Mutations in a helical minibinder against a bacterial chemoreceptor zinc-binding domain-containing protein

The starting design is an 82-residue minibinder that lays two helices against a mostly helical face of its target, a bacterial chemoreceptor zinc-binding domain-containing protein. All structures and binding outcomes given here are computed predictions, and none comes from an assay.

Target sequence: MIAETLFGIGKDLFGIFSKLDERRLQRTVRVAEYFSNLAQIIEDTSAYLKQGDYPHGECENLRFHATKMKGTIGDLIGEGEAEAYANRVMDVWEIEQMHAELIGVSPQEREDKLKILDEAAGYFRGVAAHLRVMS

Starting design: SKLEIKLAKLEKIIEELKTELRANNRIYLRLANLINAGKASDHEEDLADELDIYLKALRRMFIDWRIYYNQVKQKYEAEKAQ

Folding the sequences together gives this model.
């Protein structure tokens, strides 16, 4: 659920930002840092889940980044779209559900199930990397 | 079985908490957007602070009920394996 949601959001944003005109991205450093931080939080979440641990701080950081999304990218992707993505990211309680579903699962099966979350982080890192090259 | 009935009751409690968390997260996000834009009244800032505390309490309850559910589920699965 949340892993597929983050993957979908990351993929959508990668497509949008890969096609944006460089002249329209006047604050690329701030936006790049936002996505780099989001990617890091998702990677740390995945790392905790792979160990069978609950990512307490990472859930709070995801919630915080959801509250900043509209203000950071709303004027670039549309205010309504940014708000819709933020609402979905705000449901961090789904990470607790994912943690519970991974209990009793082998380490290899955890890695397989968390691969989509890792790919989501890759998309957000890709946005950040692209923006840094443009700046 | 008694464990099956208990699991069903726990699932209902957990689903009610998810609904409450989702609804209040949306309200909180709207308030956070107003605050970040500098458009929130003093009352709206106070409400956001109170809701933040409430949401943290709801998440703590969700974590606790999820842990208990997993314990009951493990007992059920162990009994089915025997």
């Amino acid at each position: 659920m949340i892993a597929e949601t983050l993957f979908g959001i990351g993929k959508d944003l990668f497509g949008i930002f890969s096609k944006l005109d460089e002249r329209r991205l006047q604050r690329t450093v701030r936006v790049a840092e936002y996505f780099s931080n989001l990617a890091q939080i998702i990677e740390d979440t995945s790392a905790y889940l792979k160990q069978g641990d609950y990512p307490h701080g990472e859930c709070e950081n995801l919630r915080f980044h959801a509250t900043k999304m509209k203000g950071t990218i709303g004027d670039l992707i549309g205010e309504g779209e940014a708000e819709a993505y933020a609402n979905r990211v705000m449901d961090v309680w789904e990470i607790e559900q994912m943690h519970a579903e991974l209990i009793g699962v082998s380490p290899q099966e955890r890695e397989d199930k968390l691969k989509i979350l890792d790919e989501a982080a890759g998309y957000f890192r890709g946005v950040a990397a692209h923006l840094r090259v443009m700046s | 079985s008694k464990l099956e009935i208990k699991l069903a009751k726990l699932e209902k409690i957990i689903e009610e908490l998810k609904t409450e968390l989702r609804a209040n997260n949306r309200i909180y996000l709207r308030l956070a957007n107003l605050i970040n834009a500098g458009k929130a009244s003093d009352h709206e800032e106070d409400l956001a602070d109170e809701l933040d505390i409430y949401l943290k309490a709801l998440r703590r309850m969700f974590i606790d009920w999820r842990i208990y559910y997993n314990q009951v589920k493990q007992k059920y699965e162990a009994e089915k394996a025997q």

On the binder's first helix, Lys18, Leu21 and Arg22 gather around target Trp93, while Asn25, Tyr28 and Leu29 cover target Met90. Farther along, binder Asn36 hydrogen-bonds to target Lys68 and the backbone of Thr67. On the second helix, Asp52 forms a salt bridge with target Arg63, Arg59 pairs with target Glu60 and Glu96, and Phe62 also rests against target Trp93. Each trial mutates the incumbent, meaning the best design so far, and is compared with it.

Trial 1. Leucine is put in place of binder Phe62, which lies against target Trp93 and Glu96. Owing to this mutation, the predicted complex weakens sharply, and the starting design stays the incumbent. The variant has no reliable placement on the target. Leucine keeps the hydrophobic character, so the loss probably reflects the size and flat face of the phenyl ring, which suit a tryptophan neighbour.

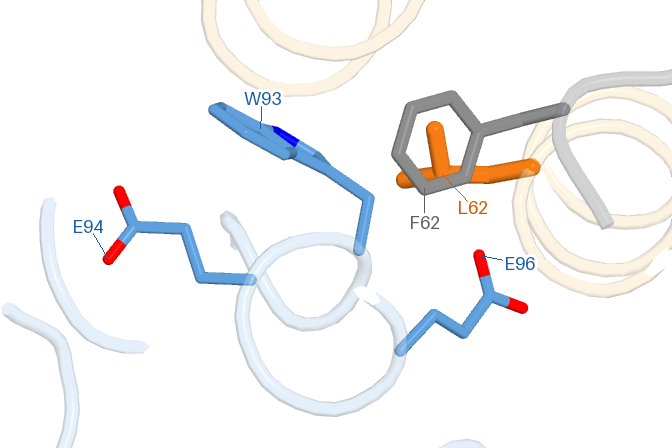
Leucine in place of binder Phe62, overlaid on the incumbent's pose near target Trp93 and Glu96, with the old side chain gray, the new one orange and target residues blue. Dashes in these pictures mark polar contacts in a single prediction; the text goes by what most predictions agree on, which may be fewer bonds.

Trial 2. Aspartate goes in place of binder Tyr28, and isoleucine in place of Leu29. Both original residues touch target Met90, and Leu29 also reaches target Thr67, Ala86 and Asn87. From what the model says, the pair likely diminishes binding greatly, and it is dropped. No dependable pose emerges. A short, charged aspartate is plausibly a poor cover for methionine, and isoleucine branches closer to the backbone than leucine, but their effects cannot be separated.

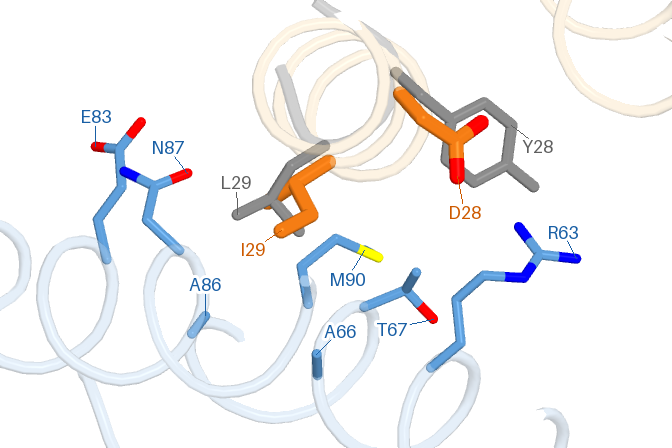
Aspartate in place of binder Tyr28 and isoleucine in place of Leu29, overlaid on the incumbent's pose near target Thr67, Ala86, Asn87 and Met90.

Trial 3. Tyrosine in place of binder Asn25 is combined with leucine in place of Phe62. Asn25 touches target Met90 and hydrogen-bonds to its backbone, while Phe62 meets target Trp93 and Glu96. If these mutations are introduced, the predicted verdict for binding is severe impairment, so neither is kept. The model cannot place the variant with confidence. Leu62 alone has a similar effect, so the trial shows little about tyrosine beyond its failure to compensate.

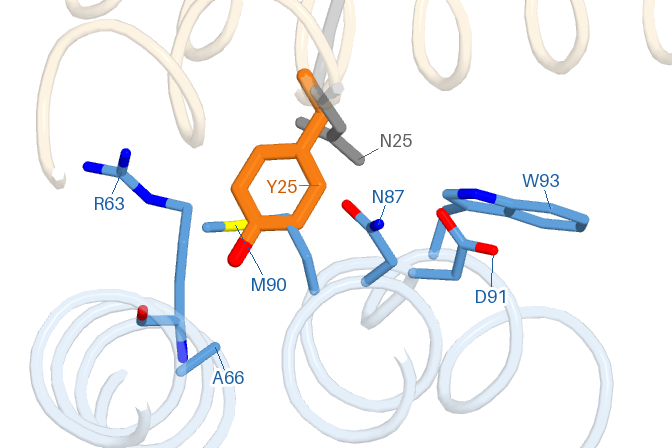
Tyrosine in place of binder Asn25, overlaid on the incumbent's pose near target Met90, Asp91 and Trp93.

Trial 4. Glutamate is put in place of binder Lys56, whose positive charge sits near that of target Arg63. According to the prediction, this makes the binder far worse at holding the target, and the lysine stays. The variant has no settled pose. Reversing the charge might seem to relieve a repulsion, but target Glu60 is also nearby, and a glutamate may simply exchange one unfavorable neighbour for another.

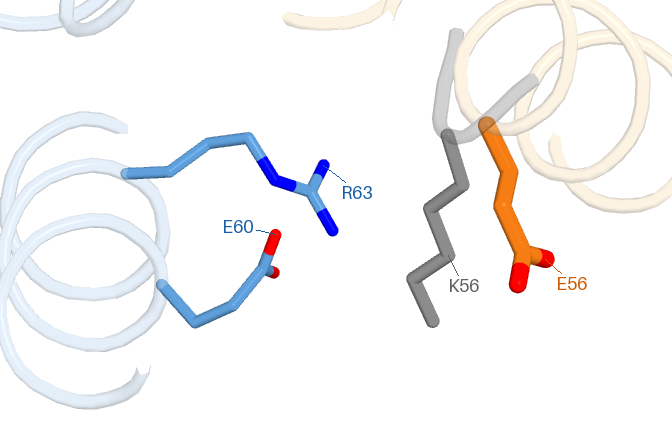
Glutamate in place of binder Lys56, overlaid on the incumbent's pose near target Glu60 and Arg63.

Trial 5. Histidine goes in place of binder Leu29, and methionine in place of Asn70. Leu29 nestles among target Thr67, Ala86, Asn87 and Met90, whereas Asn70 only grazes target Ala100 and Ile103. In the model, these mutations render the binder much less sticky toward the target, and both are discarded. No trustworthy arrangement is found. A polar ring may fit badly in the space that leucine fills, although the methionine could also contribute.

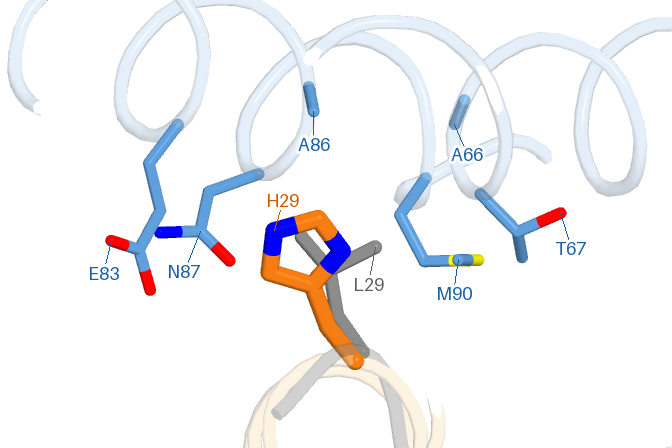
Histidine in place of binder Leu29, overlaid on the incumbent's pose near target Thr67, Ala86, Asn87 and Met90.

Trial 6. Lysine is put in place of binder Arg66, which leans on target Ala100. In the presence of this mutation, predicted binding appears diminished, and the incumbent stands. The variant's position on the target is uncertain. Both side chains are long and positive, and the contacts do not explain the difference.

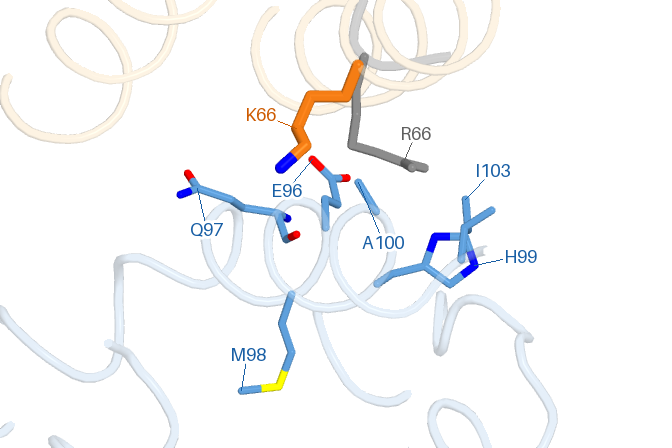
Lysine in place of binder Arg66, overlaid on the incumbent's pose near target Gln97 and Ala100.

Trial 7. Alanine goes in place of both binder Asn25 and Arg66. The asparagine touches target Met90 and hydrogen-bonds to its backbone, and the arginine contacts target Ala100. Owing to the two mutations, the predicted complex strengthens greatly, and this variant becomes the incumbent. Each alanine only brushes the same partner, but binder Ile67 now settles against target Ala100 and Ile103. Binder Asp52 also comes near the like charge of target Glu60. Smaller side chains may let the helices seat better, and alanine favors helix formation, though neither mutation can be credited separately.

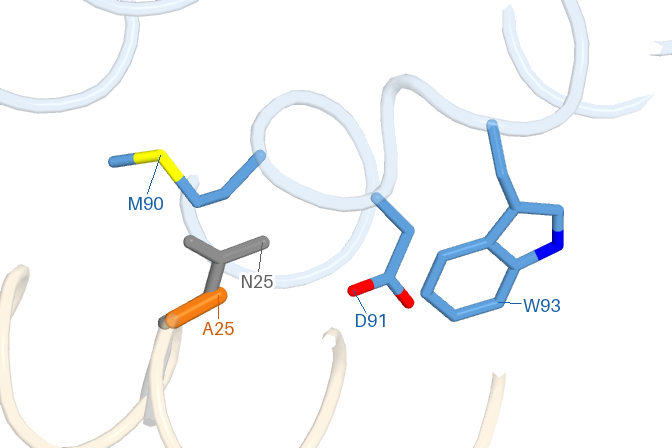
Alanine in place of binder Asn25, with target Met90, Asp91 and Trp93.

Trial 8. Histidine is put in place of binder Ile63, which rests on target Tyr54 and Glu96. From what the model says, the mutation likely enhances binding, and it joins the two alanines in the incumbent. His63 keeps those contacts and adds a hydrogen bond to target His99, while binder Ala25 sits more firmly on target Met90. The ring probably suits this partly polar site because it can both fill space and hydrogen-bond.

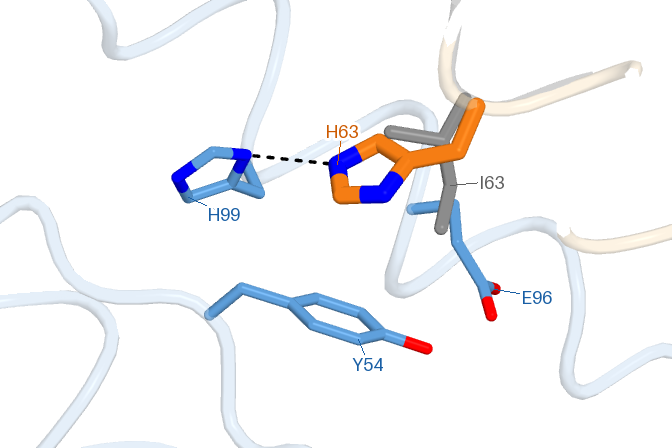
Histidine in place of binder Ile63, with target Tyr54, Glu96 and His99.

Trial 9. The binder receives methionine in place of Leu21, glutamate in place of Asp52 and leucine in place of Ala66. Leu21 touches target Trp93, Asp52 pairs with target Arg63 near Glu60, and Ala66 skims target Ala100. If all three are introduced, the predicted verdict is a large impairment, and none is retained. Met21 still meets Trp93 and Leu66 reaches target Gln97, but Glu52 loses the salt bridge while staying near Glu60. Binder Arg59, Phe62 and Gln74 also lose contact with target Val92, Gln97 and Ile103, respectively. The broken charge pair and added bulk at position 66 are both plausible causes.

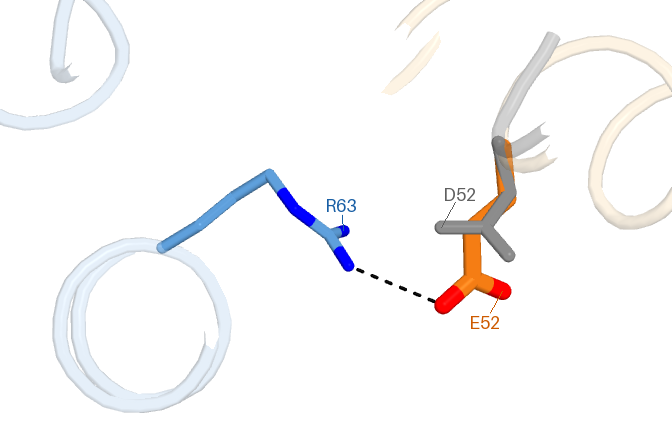
Glutamate in place of binder Asp52, with target Arg63.

Trial 10. The binder receives tyrosine in place of Arg26, aspartate in place of His63 and valine in place of Ala66. Arg26 lies against target Asn87, His63 engages target Tyr54, Glu96 and His99, and Ala66 lightly touches target Ala100. According to the prediction, the set makes the binder much worse at holding the target, and it is dropped. No reliable pose results. Aspartate would put a negative charge beside target Glu96, and valine is less suited to a helix than alanine, but no single cause is isolated.

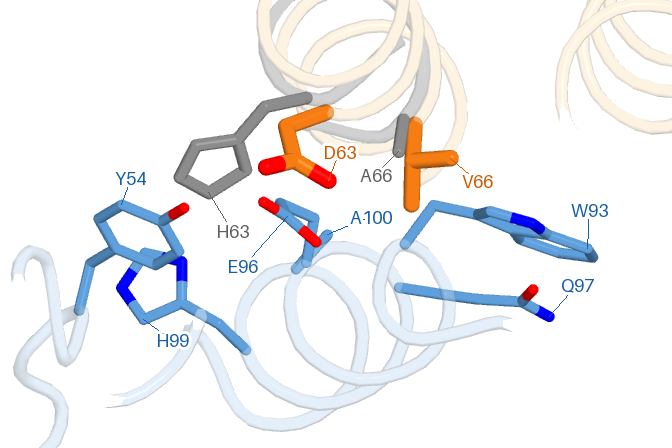
Aspartate in place of binder His63 and valine in place of Ala66, overlaid on the incumbent's pose near target Tyr54, Glu96, His99 and Ala100.

Trial 11. Aspartate is put in place of binder Leu55, which has only a glancing contact with target Arg63. In the model, this renders the binder about as sticky toward the target as before, and the incumbent is unchanged. Asp55 lies against Arg63 and forms a salt bridge with it. Binder Asn70 gains a contact with target Glu101, while binder Lys56 loses one with target Glu60. The charge pair may do little more than repay the cost of shedding water and giving up a helix-favoring leucine.

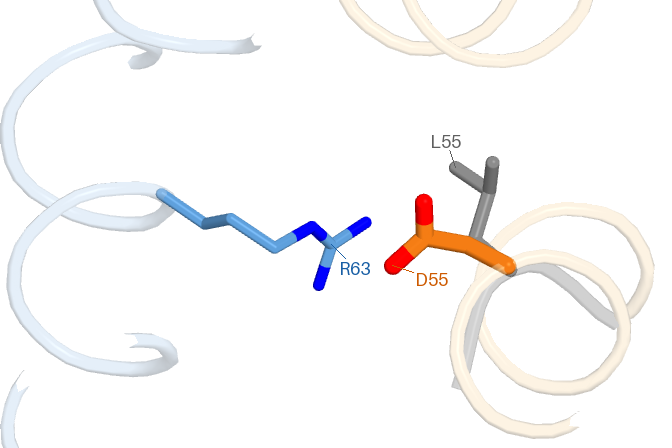
Aspartate in place of binder Leu55, with target Arg63.

Trial 12. Lysine goes in place of binder Asn70, which in the incumbent touches target Ala100 and hydrogen-bonds to its backbone. In the presence of the lysine, predicted binding appears greatly diminished, so the asparagine stays. The model finds no convincing placement. A short amide probably fits this close approach to the target backbone better than a long chain, which is also consistent with the methionine variant of trial 5.

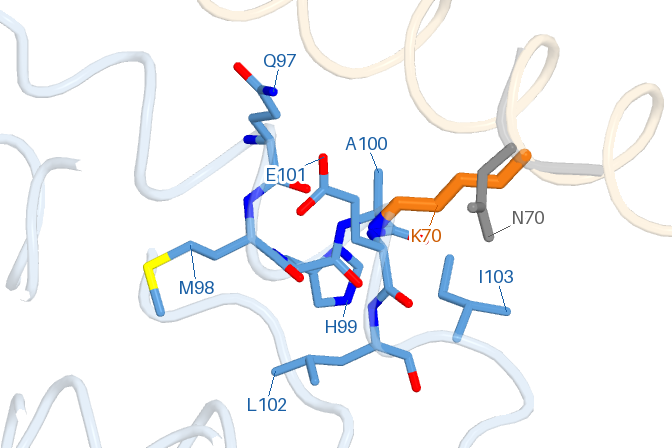
Lysine in place of binder Asn70, overlaid on the incumbent's pose near target Ala100, Glu101 and Ile103.

Trial 13. Phenylalanine is put in place of binder Arg59, which bridges target Glu60 and Glu96, touches target Val92 and sits near the like charge of target Arg63. Owing to this mutation, the predicted complex weakens markedly, and the arginine is kept. Phe59 fits against target Arg63, Val92 and Trp93, but the salt bridges disappear, and binder Lys56 loses touch with Glu60. Hydrophobic contact apparently cannot replace a positive charge between these glutamates.

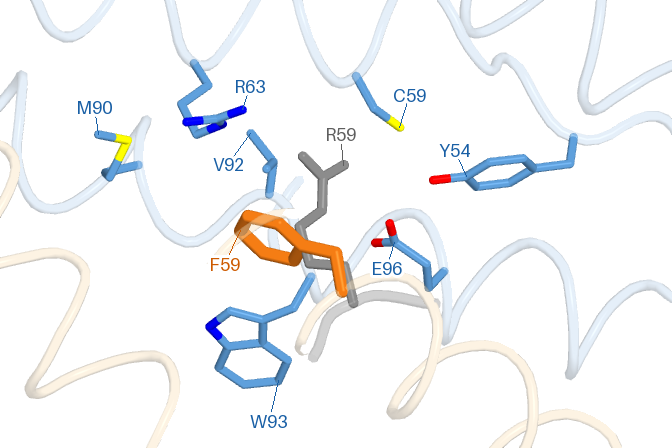
Phenylalanine in place of binder Arg59, with target Arg63, Val92, Trp93 and Glu96.

Trial 14. The binder receives aspartate in place of Leu55, lysine in place of Trp65 and isoleucine in place of Gln71. Leu55 grazes target Arg63, and the other two have no lasting contact with the target. From what the model says, the combination likely enhances binding, and all three enter the incumbent. Asp55 again pairs with Arg63, while Lys65 and Ile71 stay clear of the target. Binder Lys56 now forms a salt bridge with target Glu60, binder Tyr28 and His63 rest against target Arg63 and His99, respectively, and binder Asp52 is no longer close to Glu60. Since Asp55 alone makes little difference, the gain seems to need at least one of the other mutations, perhaps acting through the binder's own fold or charge.

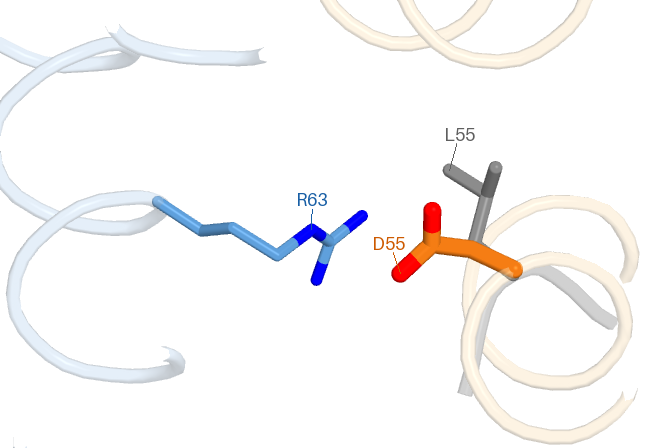
Aspartate in place of binder Leu55, with target Arg63.

Trial 15. The binder receives arginine in place of Ala25, serine in place of Asn36 and leucine in place of His63. Ala25 sits on target Met90, Asn36 hydrogen-bonds to target Thr67 and Lys68, and His63 touches target Tyr54 and Glu96 while bonding to His99. If these mutations are introduced, the predicted verdict is heavy impairment, and the incumbent stands. Arg25 hydrogen-bonds to the Met90 backbone but approaches the positive charge of target Arg63. Ser36 hardly reaches Lys68, and Leu63 loses His99. Binder Lys18 gains a hydrogen bond to target Gln97, but binder Lys56 loses its salt bridge, and binder Arg59 parts from target Tyr54 and Val92. The lost polar contacts and new repulsion probably act together.

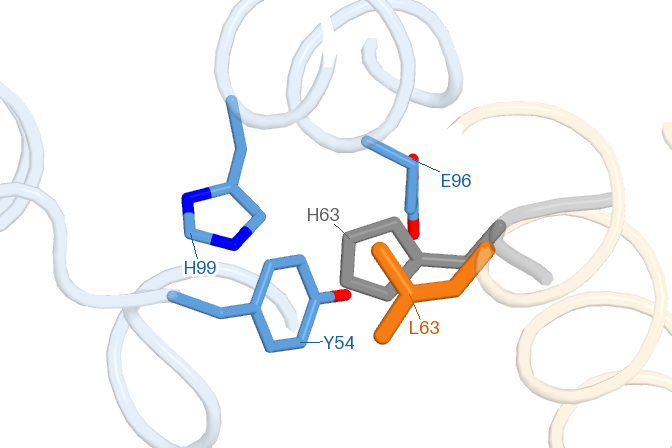
Leucine in place of binder His63, with target Tyr54, Glu96 and His99.

Trial 16. Asparagine is put in place of binder Gln74, which hydrogen-bonds to the backbone of target Ile103. According to the prediction, this leaves the binder essentially no better or worse at holding the target, and the glutamine is retained. Asn74 makes the same hydrogen bond, suggesting that this edge of the interface accepts an amide of either length.

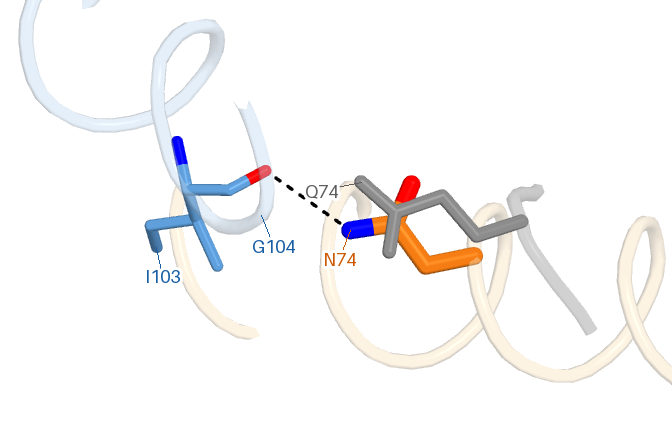
Asparagine in place of binder Gln74, with target Ile103 and Gly104.

The best design overall comes from trial 14 and carries Ala25, Asp55, His63, Lys65, Ala66 and Ile71. It is predicted to bind far better than the starting design, and its interface is modelled with confidence.

Final design: SKLEIKLAKLEKIIEELKTELRANARIYLRLANLINAGKASDHEEDLADELDIYDKALRRMFHDKAIYYNIVKQKYEAEKAQ

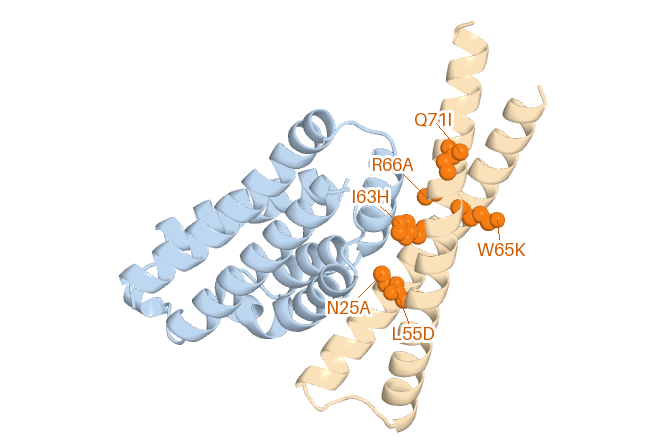
The whole final complex, with the target pale blue, the binder pale orange and the side chains that differ from the start shown as orange spheres.

Against this target, the predictions favor close nonpolar cover of Trp93 and Met90. Binder Phe62, beside Leu21, supplies an aromatic face for the tryptophan, while Tyr28 and Leu29 cover the methionine, although those two are varied only alongside other mutations. Alanines at binder positions 25 and 66 are favored as a pair, with binder Ile67 then meeting target Ala100 and Ile103.

The charged part of the site favors matched partners: binder Arg59 for target Glu60 and Glu96, Lys56 for Glu60, and Asp52 for target Arg63, which Asp55 also engages with little predicted benefit alone. Polar positions favor histidine at binder 63 for target His99, asparagine at 36 and 70, and either amide at 74. The predictions argue against leucine at binder 62, glutamate at 56, phenylalanine at 59 and lysine at 66 or 70. Less directly, they also discourage restoring bulk at 25 or 66 and placing an acid at 63.